# Side chains at the interface of a minibinder and a DUF1540 protein

The target was a bacterial DUF1540 domain-containing protein.

Target sequence: MTLLDCAVTGCAYNEDRCCCKGNIKVEGSEAVHQNETCCGSFVERGEKSCGCNVKEHESKKIAVACEACNCTFNENKKCSANHIGIAGGNACSCGETECASFCCK

Starting minibinder: SLYLLRRIEAASAAGDFEGFTIDQLNAAQTYLFEQLHDATGAEAERIRENIQRVAEVIKRKREEQRQQQQNQ

Backbone model:
Amino acid sequence: MTLLDCAVTGCAYNEDRCCCKGNIKVEGSEAVHQNETCCGSFVERGEKSCGCNVKEHESKKIAVACEACNCTFNENKKCSANHIGIAGGNACSCGETECASFCCK
Amino acid sequence: SLYLLRRIEAASAAGDFEGFTIDQLNAAQTYLFEQLHDATGAEAERIRENIQRVAEVIKRKREEQRQQQQNQ
């Protein structure tokens, strides 16, 4: 479990910089730079907002699966970092997001 | 603790996190993401740079721990 700060306010799961989906998948199996990763769980926000309970969000810990095998924090397709960020505040697609904590091996 | 927070603040201002343990670096990560929450523009970029610096130090210290365990 990893603490998450998500700057992607355009994602339907984003609530006060937390992810109310409770799990994400970072993509970028060939990534050697941050901007070559993305949040594969991104869903563009529509009129419907996520029904997250703020008290359930007090634990910012979520499950982070990670395909970015070149990241130093990737351990067996899971993130081992204590705290990560997802960037892409104005993203309209997954490709406009990235893992801001990616650190190449 | 207040002492650790002061050290993290100083390290953030200097851009230098070399004097911390992994546990302290984990605390520094959380501090930096909390600062990023309300930051914009150049301040946000500076904080993102410090987040990367902390990640690089964690990477090196994890490697040092692995090497020490292999040598014992």

All structures and outcomes described here were predicted by computation, and none was tested in an experiment.

## Helix 2 and the target strand around His83

The first design carried p.Gln29Glu in the binder's helix 2, where Gln29 only grazed target Phe73, Asn82 and His83. The short version: predicted binding was far worse than for the starting sequence, which remained the baseline, the best design so far. The variant could not be placed reliably on the target. A negative charge may have been costly to shield from water here.

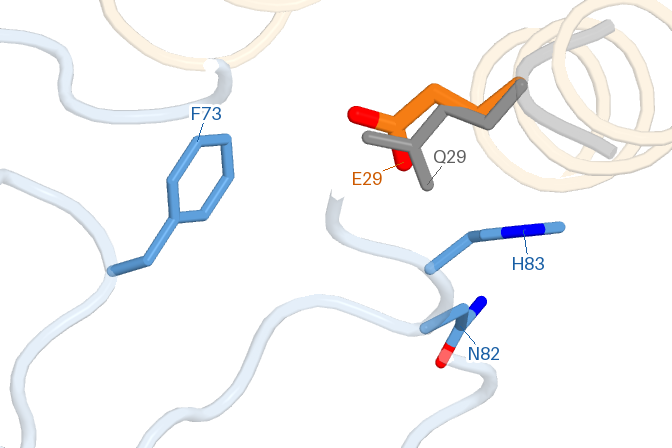
Binder p.Gln29Glu beside target Phe73, Asn82 and His83, with the old side chain in gray, the new one in orange and target residues in blue. Only one of the repeated predictions is pictured each time, with dashes for its possible hydrogen bonds; the discussion ignores those that don't recur across predictions.

The substitution p.Gln29Asn shortened the same loosely engaged glutamine while keeping its amide. The complex was predicted to hold together more tightly than the baseline, and Asn29 was carried forward. It hydrogen-bonded to target Asn82 and the backbone of His83, probably because the shorter side chain set the amide at a suitable distance.

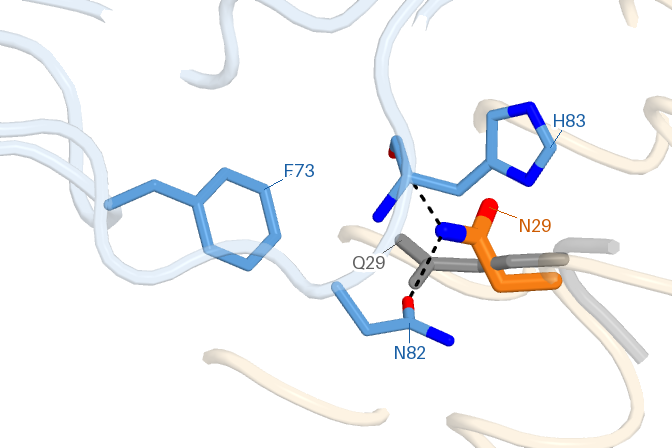
Binder p.Gln29Asn with target Phe73, Asn82 and His83.

One turn along, p.Phe33Trp enlarged a binder ring that lay against target Asp5, His83, Ile84 and Gly85. Modelled binding improved, and this design became the baseline. Trp33 covered His83 through Gly85 but no longer Asp5. Glycine leaves a strand's backbone exposed, which plausibly suited the broad, flat indole. Elsewhere, binder Arg62 gained a hydrogen bond to the target's Thr72 backbone, while binder Gln52 and Glu56 lost contacts.

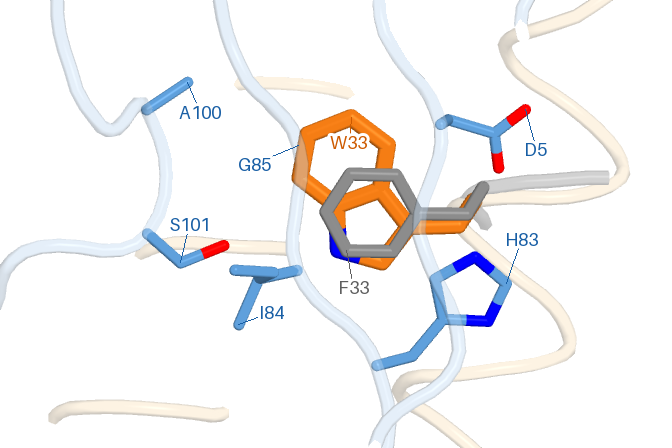
Binder p.Phe33Trp with target Asp5, His83, Ile84, Gly85, Ala100 and Ser101.

Next, p.Trp33Met replaced the indole over target His83 to Gly85 with a flexible hydrophobic chain. The variant showed far poorer predicted binding. Met33 reached the same residues, but binder Asn26 and Thr30 lost their hydrogen bonds to target Asn82, although binder His37 and Gln52 gained others. A rigid ring may have helped seat the whole helix.

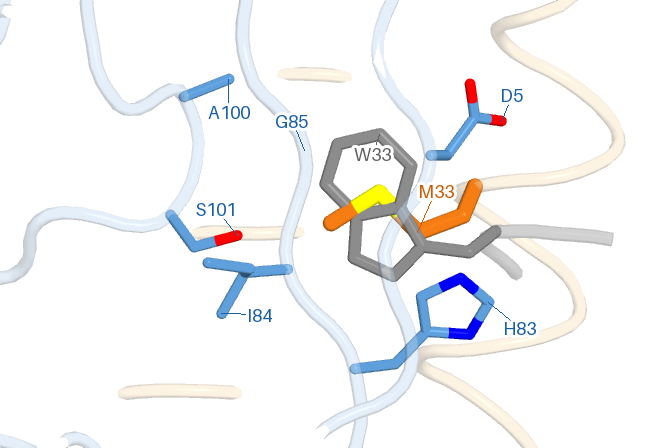
Binder p.Trp33Met with target Asp5, His83, Ile84, Gly85, Ala100 and Ser101.

## Helix 3 and the target loops

In helix 3, p.Arg62Asn removed an arginine that formed a salt bridge with target Glu75 and a hydrogen bond to the Thr72 backbone. The variant was predicted to be about as good a binder as the baseline, and it was not adopted. Asn62 made no lasting contact, and binder Thr30 lost its hydrogen bond to target His83. These interactions were apparently dispensable, perhaps because water could replace them.

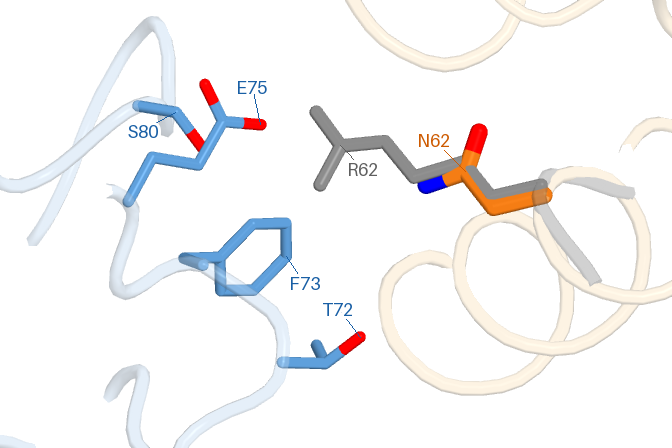
Binder p.Arg62Asn with target Thr72, Phe73, Glu75 and Ser80.

The substitution p.Glu56Asp shortened a binder side chain that just brushed target Cys103. Once it was introduced, the computed verdict for binding was severe impairment. Asp56 touched Cys103 just as lightly. The bond from binder Thr30 to target His83 disappeared, but that had happened harmlessly with p.Arg62Asn, so the contacts did not explain the result.

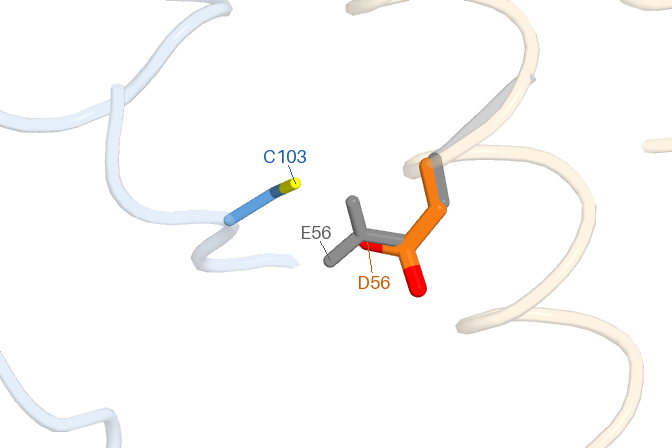
Binder p.Glu56Asp with target Cys103.

## The surface around target His83, Phe73 and Cys103

With p.Trp33Asn, a small polar amide replaced the ring lying on target His83, Ile84 and Gly85. In short, binding was expected to be far worse. No dependable arrangement of the complex emerged. Asparagine presumably offered too little nonpolar surface to cover the strand.

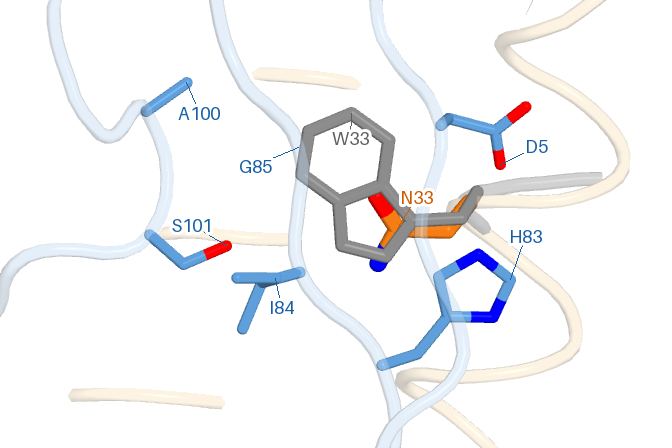
Binder p.Trp33Asn, laid onto the earlier design's pose, with target Asp5, His83, Ile84, Gly85, Ala100 and Ser101.

The substitution p.Ala55Phe put a large ring where the binder's methyl group nestled against target Phe73 and Cys103. The modelled complex held together far less tightly than the baseline. The binder had no well-defined position on the target, suggesting that the ring needed more room than this site offered.

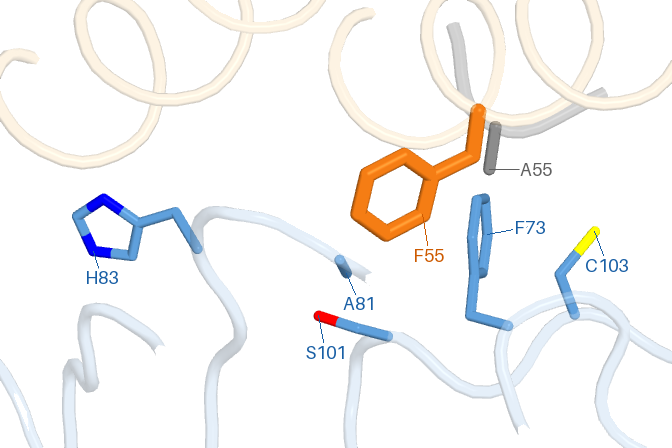
Binder p.Ala55Phe with target Phe73, Ala81, His83, Ser101 and Cys103.

The reversion p.Asn29Gln, now with Trp33 present, lengthened the side chain that hydrogen-bonded to target Asn82 and the His83 backbone. Predicted binding deteriorated sharply. Gln29 again only skimmed target Phe73, Asn82 and His83, and new contacts from binder Thr30, Trp33 and Arg62 evidently did not compensate. This supported the inference that the amide's reach mattered.

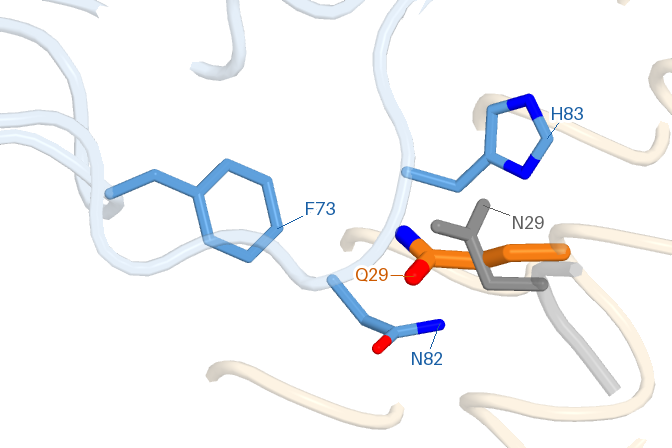
Binder p.Asn29Gln with target Phe73, Asn82 and His83.

In the next design, p.Glu56Leu swapped the acid at the fringe of target Cys103 for a hydrophobic residue. The variant showed poorer computed binding. Leu56 did settle against Cys103, and binder Trp33 and His37 gained contacts, but binder Ile58 left target Phe73 and binder Arg62 lost its bond to the Thr72 backbone. The local gain may have come at the expense of the fit further along helix 3.

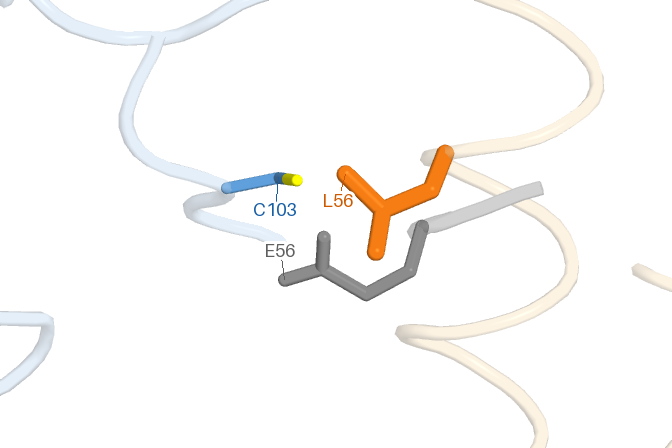
Binder p.Glu56Leu with target Cys103.

## The polar patch at target Glu75 and Asn82

The substitution p.Arg62Val placed a short, branched side chain where arginine had engaged target Glu75 and the Thr72 backbone. Against this target, the variant was predicted to be a far worse binder than the baseline. Val62 found no stable partner, and the bond from binder Thr30 to target His83 was lost. The tolerated Asn62 had shared these losses, so the penalty probably came from valine itself, perhaps its branching or its nonpolar surface.

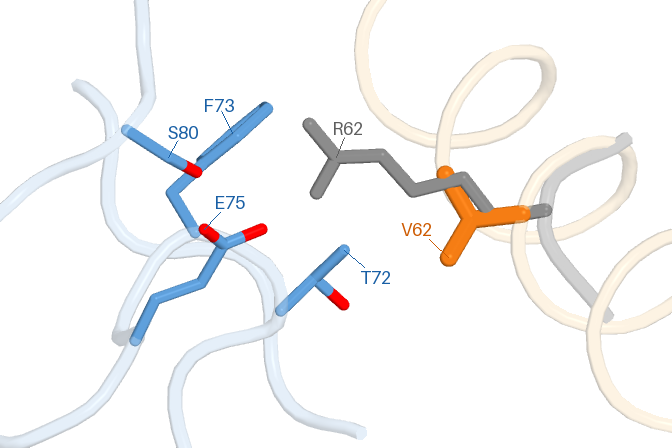
Binder p.Arg62Val with target Thr72, Phe73, Glu75 and Ser80.

In helix 2, p.Asn26Thr altered a residue that leaned on target Asn82 and made a backbone hydrogen bond to it. With this substitution, the predicted verdict for binding was a large impairment. Thr26 kept these interactions, and only the bond from binder Thr30 to target His83 was lost. The contacts left the size of the drop unexplained, though threonine's β-branch may have strained the helix.

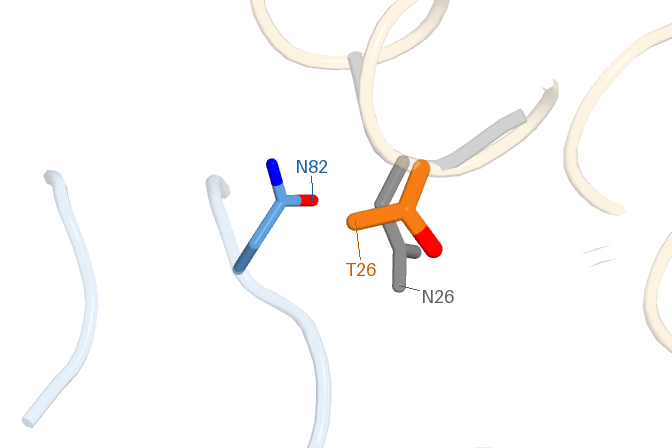
Binder p.Asn26Thr with target Asn82.

## From the target's Phe73 loop across to its strands

The substitution p.Ala55Val added modest bulk to the binder's contact with target Phe73 and Cys103. The short version: predicted binding was worse. Val55 kept these partners, while binder Arg62 traded its bond to the target's Thr72 backbone for contact with Phe73. Even this small enlargement seemed to shift helix 3, consistent with a tight space.

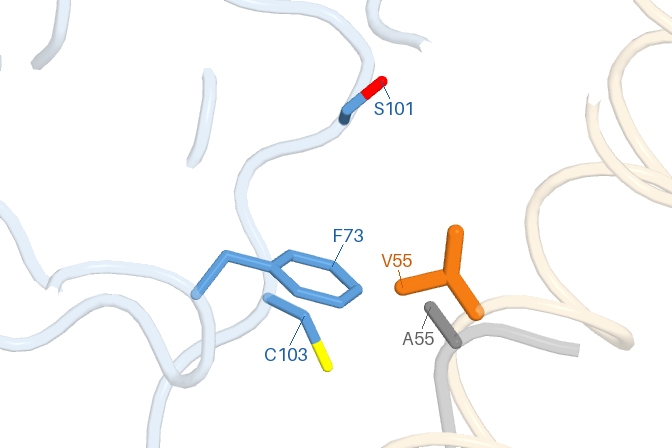
Binder p.Ala55Val with target Phe73, Ser101 and Cys103.

At the same alanine, p.Ala55Glu brought length and charge next to target Phe73 and Cys103. The complex was expected to be far weaker than the baseline, and no convincing binding mode was found. Crowding and the burial of a carboxylate against nonpolar groups could both have contributed.

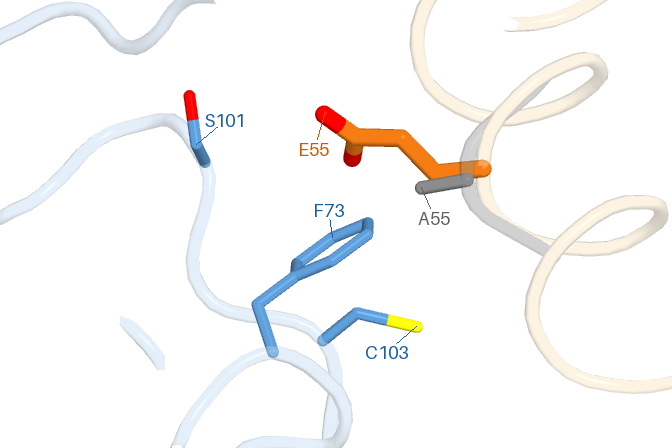
Binder p.Ala55Glu, laid onto the earlier design's pose, with target Phe73, Ser101 and Cys103.

With p.Asn29Leu, a hydrocarbon of similar shape replaced the amide bonded to target Asn82 and the His83 backbone. Modelled binding deteriorated greatly, and the binder's placement became uncertain. Leucine's side chain cannot form hydrogen bonds, so the position appeared to need asparagine's polarity as well as its length.

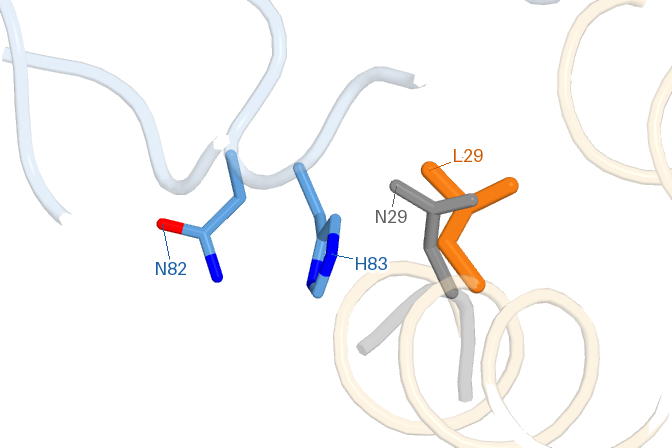
Binder p.Asn29Leu with target Asn82 and His83.

Further along helix 2, p.His37Arg replaced a histidine that scarcely reached target Asp5 and Arg17. The variant showed better predicted binding and became the baseline. Arg37 lay against both residues, formed a salt bridge with Asp5 and hydrogen-bonded to target Ser59. These gains from a longer, positive side chain apparently outweighed repulsion from the nearby Arg17. Binder Trp33 also met target Ala100 and binder Glu56 met target Cys103, while binder Arg62 released the Thr72 backbone.

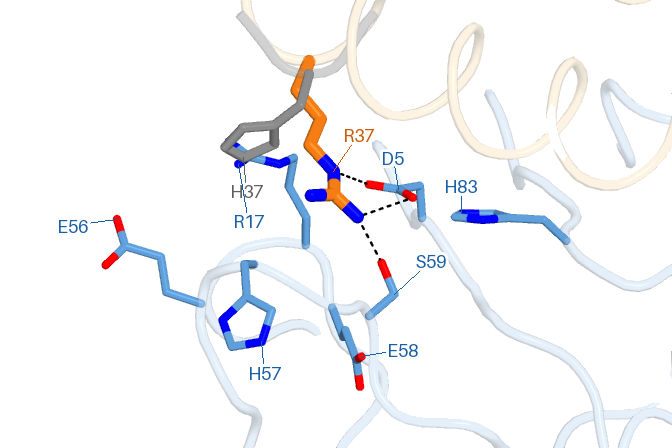
Binder p.His37Arg with target residues including Asp5, Arg17, Ser59 and His83.

## The whole interface

The best design combined p.Gln29Asn, p.Phe33Trp and p.His37Arg, on successive turns of helix 2. It was predicted to bind far better than the starting sequence, with a confidently modelled interface.

Final minibinder: SLYLLRRIEAASAAGDFEGFTIDQLNAANTYLWEQLRDATGAEAERIRENIQRVAEVIKRKREEQRQQQQNQ

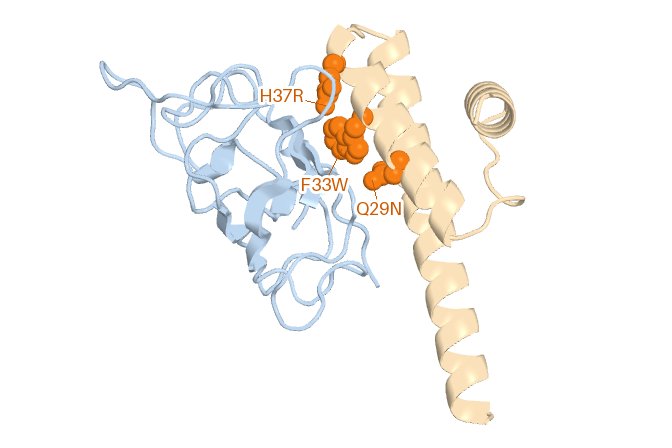
The final complex, with the target in pale blue, the binder in pale orange and the side chains that differ from the start as orange spheres.

On helix 2, the predictions favored a short, neutral amide at binder position 29 for target Asn82 and the His83 backbone, a broad aromatic ring at 33 over target His83 to Gly85, and arginine at 37 to reach target Asp5. Binder Asn26 and Thr30 added hydrogen bonds around target Asn82.

On helix 3, they favored a small alanine at 55 against target Phe73 and Cys103, and retaining glutamate at 56. Binder Gln52, Ile58 and Lys59 also contacted the target's loops but were never varied. Position 62 accepted either arginine or asparagine, so its salt bridge appeared optional.

The predictions argued against longer, acidic or nonpolar replacements at binder position 29, nonaromatic residues at 33, added bulk at 55, aspartate or leucine at 56, and the β-branched threonine at 26 or valine at 62.